# Fitting a minibinder to a phage gp6-like head-tail connector protein

How can a binder cover a nonpolar surface while also accommodating the charged side chains and exposed backbone around it? That is the problem posed by this mostly helical site on the phage gp6-like head-tail connector protein from Alphaproteobacteria.

The target sequence, which may be one domain of the protein: MATLVSLAQVNSALRLDLEGTEPDFSTDERSPDVLLKIKQAEDICLDFIQPKPDPAWTADDAPGRVTAAIIVAVGCLLDESEDSLAMISGLSGVNVDQRNPIAALLWRLRKPSMA

The starting minibinder, 88 residues long: SLGLIAVIFAVVVIAEDGDEEMLEMALEHHPKSVRGKIRKLMKKYVKKLEKAKAEGNLVGNTVEPILAQLFDEHEEIMKEAEEAAAHN

A model of the two together, with the target as the first chain:
């Protein structure tokens, strides 16, 4: 499965200290949940950008702002606080606040058809 | 933590878009006692990200290690501040 941000990148950037070895850290019980949240974060960020055509990005060469946005979104999904989940839900709708950290990172990548 | 999240997004936005206002917004998530150190930290990492951008390398395999270093230094600053408060 192609991903835009790898488990290794999230583990490193958020200092999760997952048990095991790259790429899957399979001895840590948290790894399946983190992987699910990465997929969710990627879907959320791509739904916001709505790229046309679909990008040929990989975990190693995605634009830095996309990598950072997905990492922040994973952090929010792992934190699960009211404020963190509001940040995620605030990406949908017609009047997305550009001060939302995820929106701020991705704003310049959005296609004009969403205006 | 919201402070770390704010720092991460701010340094990337400043480096990519030049929006210097994000610096002050990120500092608002920190106690006044650490804002000087966090400001210096953020400027250091904005420079690192700007260098990567100028080289055409502001991409995932370059960004992730930079953010990991930022995480470590941010937590060190916050840990030092907590220890200083405990001695007062």
């Amino acid at each position: 499965m192609a991903t835009l941000v790898s488990l290794a990148q999230v583990n490193s950037a958020l200092r999760l200290d997952l048990e095991g070895t790259e790429p899957d850290f399979s001895t840590d019980e948290r790894s399946p949940d983190v992987l699910l949240k990465i997929k969710q974060a990627e879907d959320i960020c791509l739904d916001f950008i709505q790229p046309k055509p679909d990008p040929a990005w990989t975990a190693d060469d995605a634009p830095g702002r996309v990598t950072a946005a997905i990492i922040v979104a994973v952090g929010c999904l792992l934190d699960e606080s009211e404020d963190s989940l509001a940040m995620i839900s605030g990406l949908s709708g017609v009047n997305v606040d550009q001060r939302n950290p995820i929106a701020a990172l991705l704003w310049r990548l959005r296609k004009p058809s969403m205006a | 933590s919201l402070g770390l999240i704010a720092v991460i997004f701010a340094v990337v936005v400043i480096a990519e878009d030049g929006d210097e206002e994000m610096l002050e917004m990120a500092l608002e998530h920190h106690p006044k006692s650490v804002r000087g150190k966090i400001r210096k930290l953020m400027k250091k990492y904005v420079k690192k990200l700007e260098k990567a951008k100028a080289e055409g390398n502001l991409v995932g395999n370059t960004v992730e290690p930079i953010l990991a270093q930022l995480f470590d230094e941010h937590e060190e600053i916050m840990k030092e501040a907590e220890e200083a408060a405990a001695h007062n």

All structures and binding effects here are model predictions, so experiments might show something different. Each mutant is made from the best design so far, called the reference, and compared with it. Edits always change the binder, and target residues are identified as such.

## L2K

Problem: L2, in helix 1, only grazes target D83. What happens with a lysine here?

Solution: Predicted binding is greatly reduced. The mutant cannot be placed reliably on the target, so no contacts explain why a positive charge near an aspartate fares so poorly.

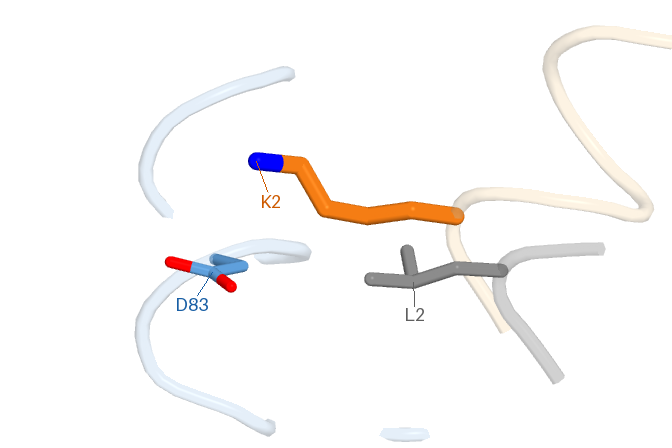
L2K beside target D83, with the old side chain in gray, the new one in orange and target residues in blue. The close-ups each come from a single predicted structure, whose polar contacts are dashed; the discussion ignores those that don't recur across predictions.

## A68W

Problem: A68, in helix 4, hydrogen-bonds through its backbone to target R15. How does tryptophan compare?

Solution: The modelled interaction gets much weaker. The binding geometry is uncertain, but the indole ring may need more room than this position offers.

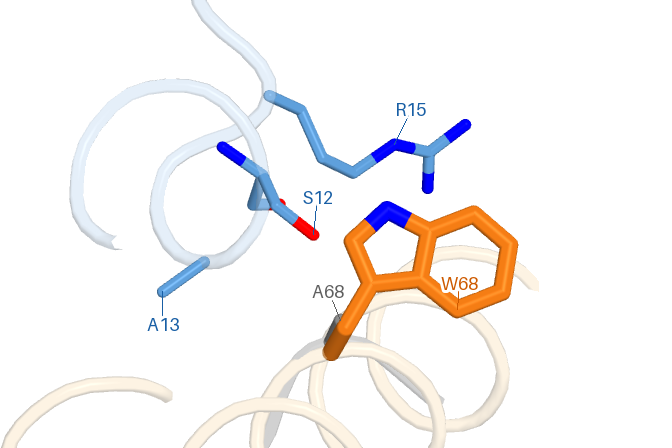
A68W with target S12, A13 and R15.

## G60Y

Problem: The backbone of G60, in helix 4, hydrogen-bonds to target Q9 and to the backbone of target A62. What does tyrosine do here?

Solution: The predicted effect is strongly negative, and no dependable complex emerges. Glycine probably allows a close backbone approach that a ring obstructs.

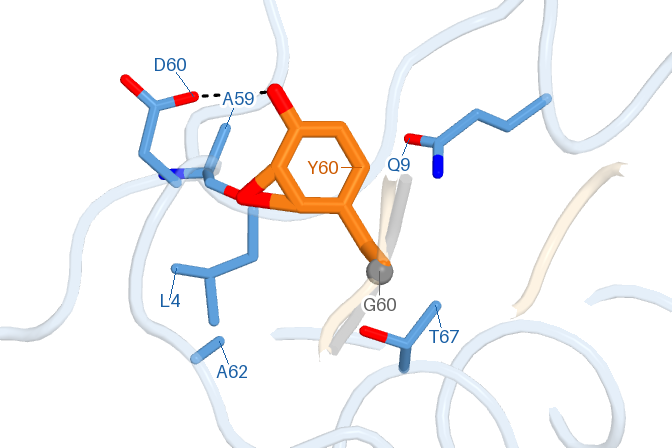
G60Y with target Q9, A59, D60, A62 and T67.

## F71R

Problem: F71, in helix 4, rests against target L14 and R15. What follows if it becomes arginine?

Solution: The mutant is far inferior by the score. Its placement is unresolved, though it plausibly trades nonpolar contact for repulsion from target R15.

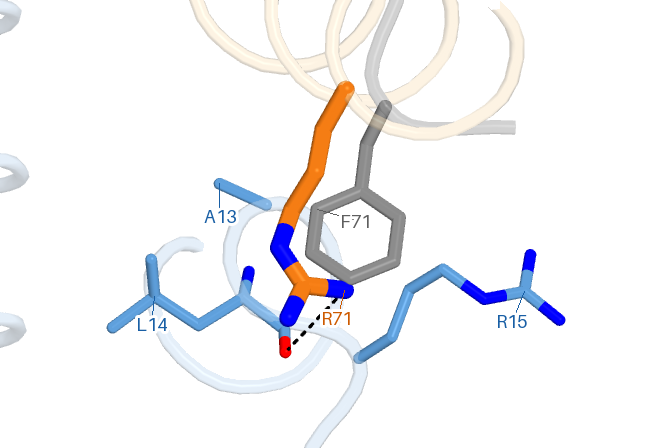
F71R with target A13, L14 and R15.

## D17T

Problem: D17, in helix 1, forms salt bridges with target R65 and R108 and lies against the latter. How does threonine fare?

Solution: Predicted binding is reduced. The new contacts are uncertain, but a neutral side chain cannot form either salt bridge, which is the likely cost.

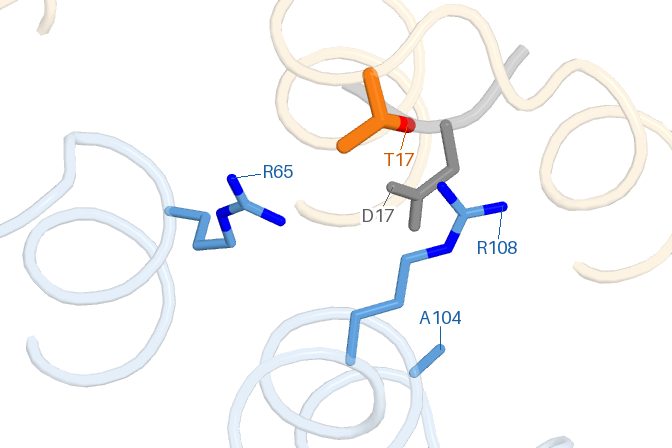
D17T with target R65, A104 and R108.

## A68D

Problem: Binder A68 meets target R15 through a backbone hydrogen bond. What does aspartate bring?

Solution: The modelled interaction gets far weaker, leaving no trustworthy arrangement to inspect. Taken with A68W, this suggests a tight space where a nearby arginine is not enough to make a carboxylate welcome.

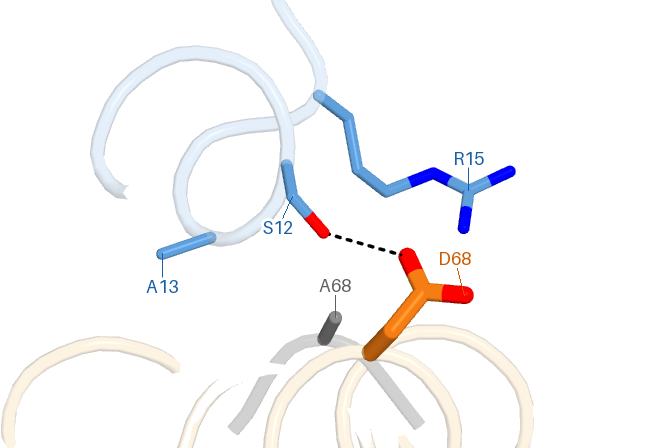
A68D with target S12, A13 and R15.

## L58K

Problem: L58, in a binder loop, shares a backbone-to-backbone hydrogen bond with target G64. Does a switch to lysine matter?

Solution: The predicted effect is large and negative, and the binder's position is left in doubt. Lysine can make the same backbone bond, so that contact does not explain the loss.

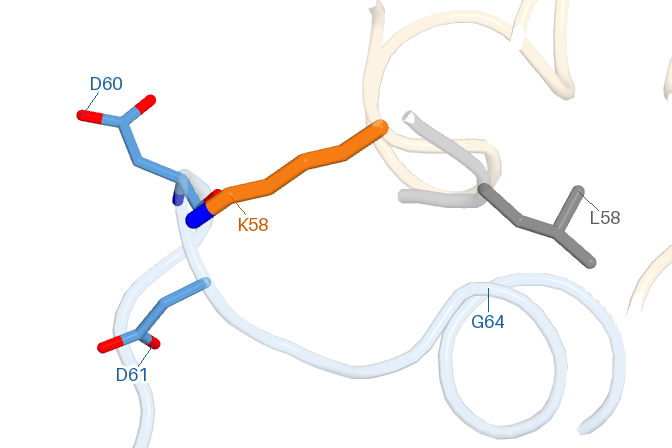
L58K with target D60, D61 and G64.

## E64V

Problem: E64, in helix 4, touches target Q9 and hydrogen-bonds to target S12. What is the effect of valine?

Solution: Predicted binding is improved, and E64V is carried forward. V64 keeps the contact with target Q9 but gives up the hydrogen bond, while binder V63 loses touch with target G64. Valine may cover this spot without the cost of partly burying a charge.

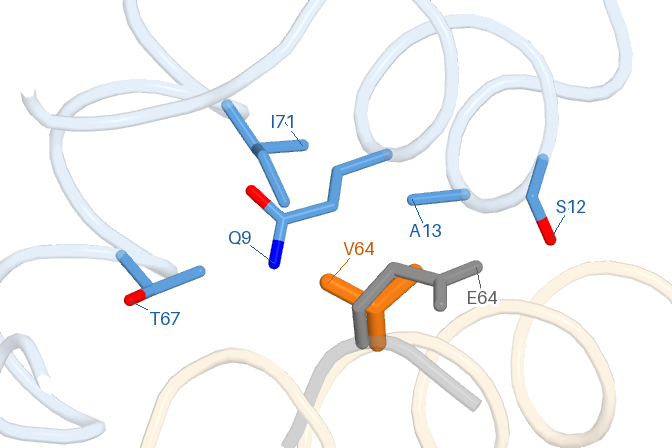
E64V with target Q9, S12, A13, T67 and I71.

## V12I

Problem: V12, in helix 1, sits among target R65, A68 and L105. What does isoleucine's extra carbon change?

Solution: The mutant is inferior by the score. I12 still touches target R65 and L105 but loses target A68. Binder N61 exchanges its backbone-to-backbone bond with target D60 for another hydrogen bond to that residue. The added bulk may shift how the binder sits.

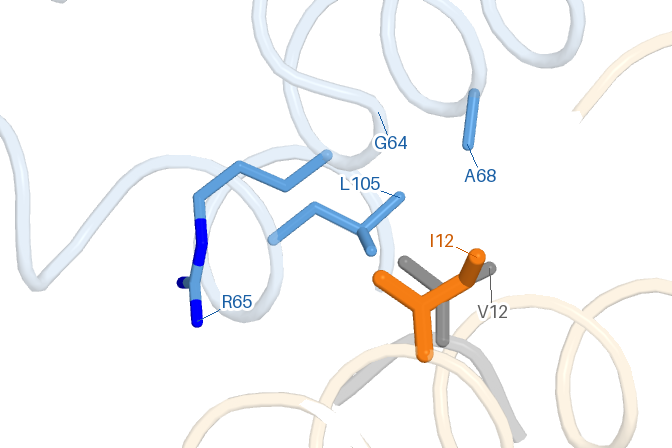
V12I with target G64, R65, A68 and L105.

## F9A

Problem: F9, in helix 1, contacts target P101, A104 and L105. What happens when it is cut back to alanine?

Solution: The modelled interaction gets much stronger, and F9A joins the reference. A9 still reaches target P101 and L105, binder M22 now meets target A104, and binder V63 regains target G64. The ring was probably holding the surfaces apart.

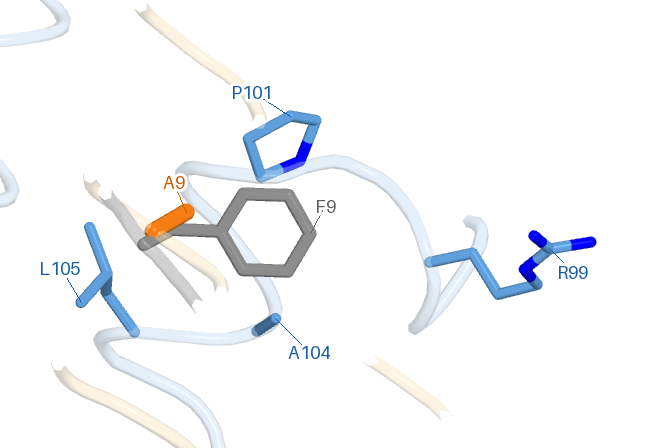
F9A with target R99, P101, A104 and L105.

## A68L

Problem: In this reference, binder A68 lightly brushes target S12, A13 and R15. How does leucine compare?

Solution: Predicted binding is reduced, although L68 makes fuller contact with target S12 and R15. The contacts alone do not explain this, but leucine, aspartate and tryptophan together suggest a preference for a small residue.

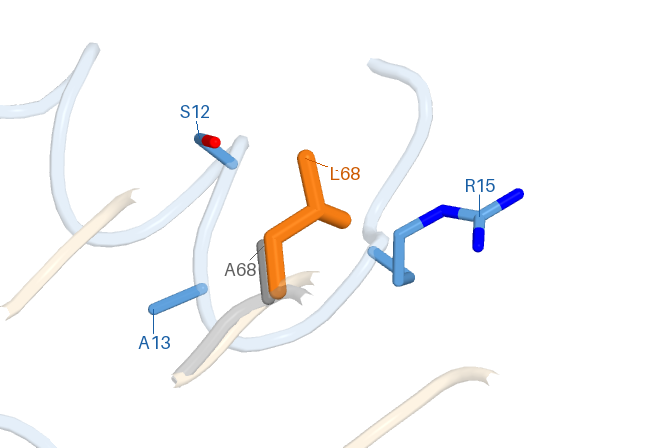
A68L with target S12, A13 and R15.

## A9V

Problem: Binder A9 lies against target P101 and L105. What does valine do in its place?

Solution: The predicted effect is negative. V9 keeps both neighbours, but binder L2, I8 and V13 lose contact with target D83, V72 and A104, respectively. Even modest bulk seems to displace helix 1.

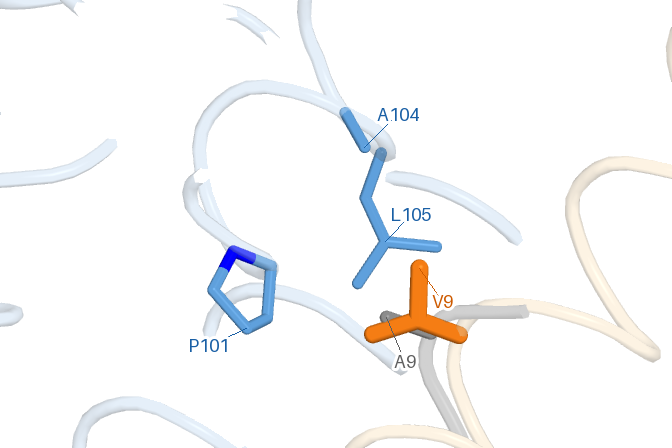
A9V with target P101, A104 and L105.

## I5L

Problem: I5, in helix 1, touches target V72 and M87. Does its isomer leucine behave differently?

Solution: The mutant is superior by the score and becomes the reference. L5 retains target V72 and exchanges target M87 for G75 and C76. Branching farther from the backbone likely suits the contour of this target helix.

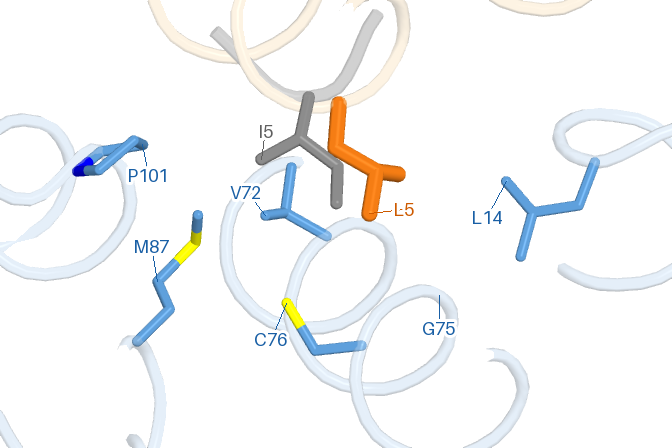
I5L with target V72, G75, C76 and M87.

## A9T

Problem: The methyl group of binder A9 meets target P101 and L105. What comes of threonine here?

Solution: The modelled interaction gets weaker. T9 holds both contacts, but binder M25 parts from target P101. As with valine and phenylalanine, size is the likely difficulty.

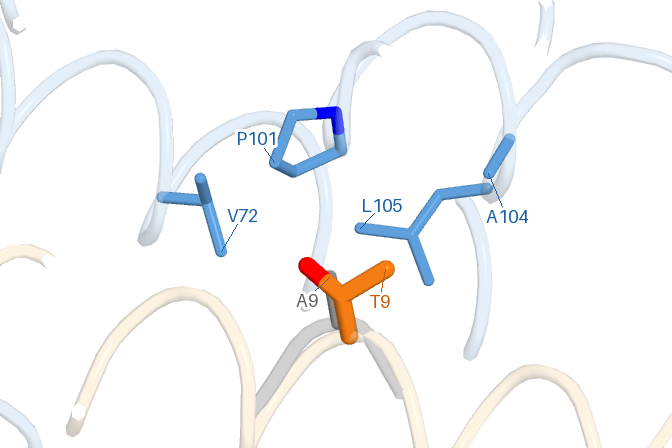
A9T with target V72, P101, A104 and L105.

## G60Y on the updated reference

Problem: Binder G60 now hydrogen-bonds only to the backbone of target A62. How does tyrosine fare with E64V, F9A and I5L in place?

Solution: Predicted binding is again sharply reduced. Y60 touches target Q9, A59 and T67, but its backbone bond is gone. Binder V59 also loses target D61, and binder N61 loses both its backbone bond and its packing with target D60. The ring appears to push this segment off the target loop.

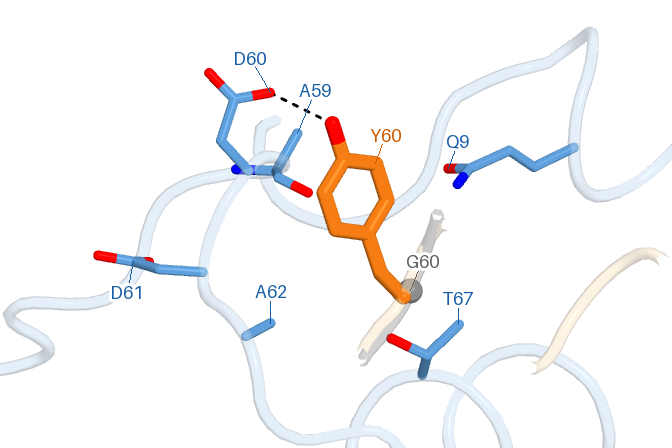
G60Y with target Q9, A59, D60, D61, A62 and T67.

## V63L

Problem: V63, in helix 4, leans on target G64 and T67. What does the longer leucine change?

Solution: Predicted binding is essentially unchanged, and the reference keeps valine. L63 reaches target A68 as well, with no evident benefit, so this position seems to have some spare room.

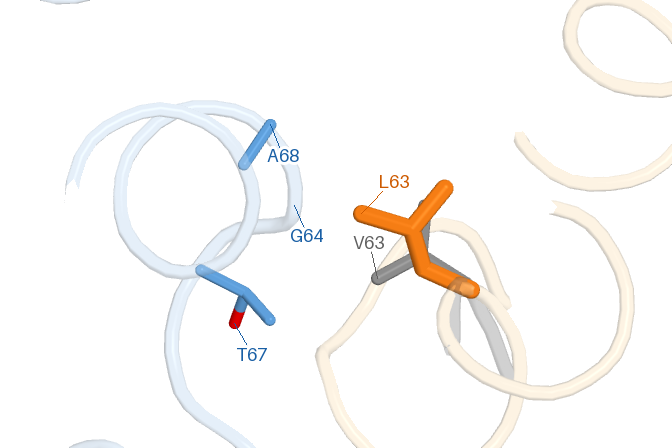
V63L with target G64, T67 and A68.

## V12F

Problem: Binder V12 nestles against target R65, A68 and L105. What happens with phenylalanine?

Solution: The mutant is inferior by the score. F12 keeps those neighbours and adds target G64, but binder E16 no longer rests against target R65. Like isoleucine, it may be too large to fit without disturbing its surroundings.

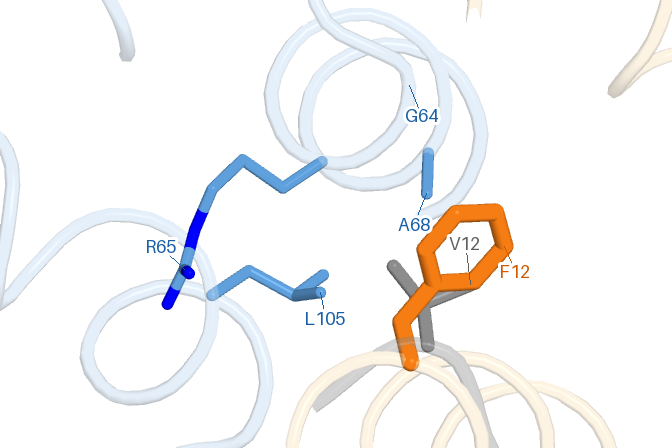
V12F with target G64, R65, A68 and L105.

## L58Y

Problem: Binder L58 pairs its backbone with that of target G64. What is the effect of tyrosine?

Solution: The predicted effect is negative. Y58 keeps the bond and also presses against target G64. Binder E16 gains a salt bridge with target R65 and a hydrogen bond to its backbone, while binder V63 loses target T67. These mixed changes give no clear explanation.

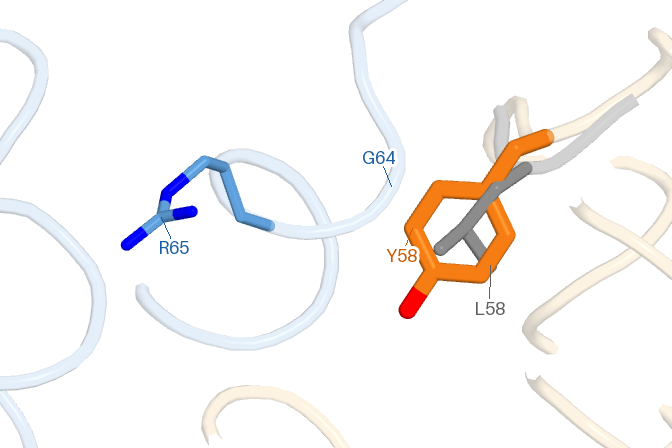
L58Y with target G64 and R65.

## The resulting design

The best design in the series combines I5L, F9A and E64V. Its predicted binding is greatly improved over the start, and its interface is modelled with confidence.

Its sequence: SLGLLAVIAAVVVIAEDGDEEMLEMALEHHPKSVRGKIRKLMKKYVKKLEKAKAEGNLVGNTVVPILAQLFDEHEEIMKEAEEAAAHN

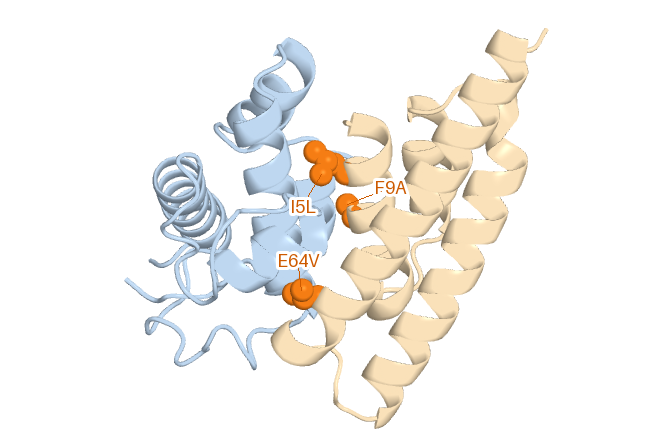
The whole final complex, with the target in pale blue, the binder in pale orange and the side chains changed by I5L, F9A and E64V as orange spheres.

## What does this target want from a binder?

Along binder helix 1, the predictions favor nonpolar side chains of closely matched size: leucine at 5, alanine at 9 and valine at 12. Together with I8 and V13, they cover the target surface around A68, V72, P101 and L105. Helix 2 adds binder M22 and M25 against target A104 and P101.

Around this patch, the modelled binder meets arginines with acids. Binder D17, favored over threonine, pairs with target R65 and R108. Binder E28 and D72 pair with target R99 and R15, though no mutant tests them.

In the binder's loop and helix 4, the predictions favor leucine at 58 and glycine at 60, which join N61 in bonding to the target backbone. They also favor valine over glutamate at 64, a small alanine at 68 and phenylalanine over arginine at 71, while 63 accepts valine or leucine.

The predictions argue against added bulk at binder positions 9, 12, 60 and 68, and against the positive residues tried at 2, 58 and 71. Overall, they favor side chains that let the two backbones settle close together, even where a larger residue would touch more of the target.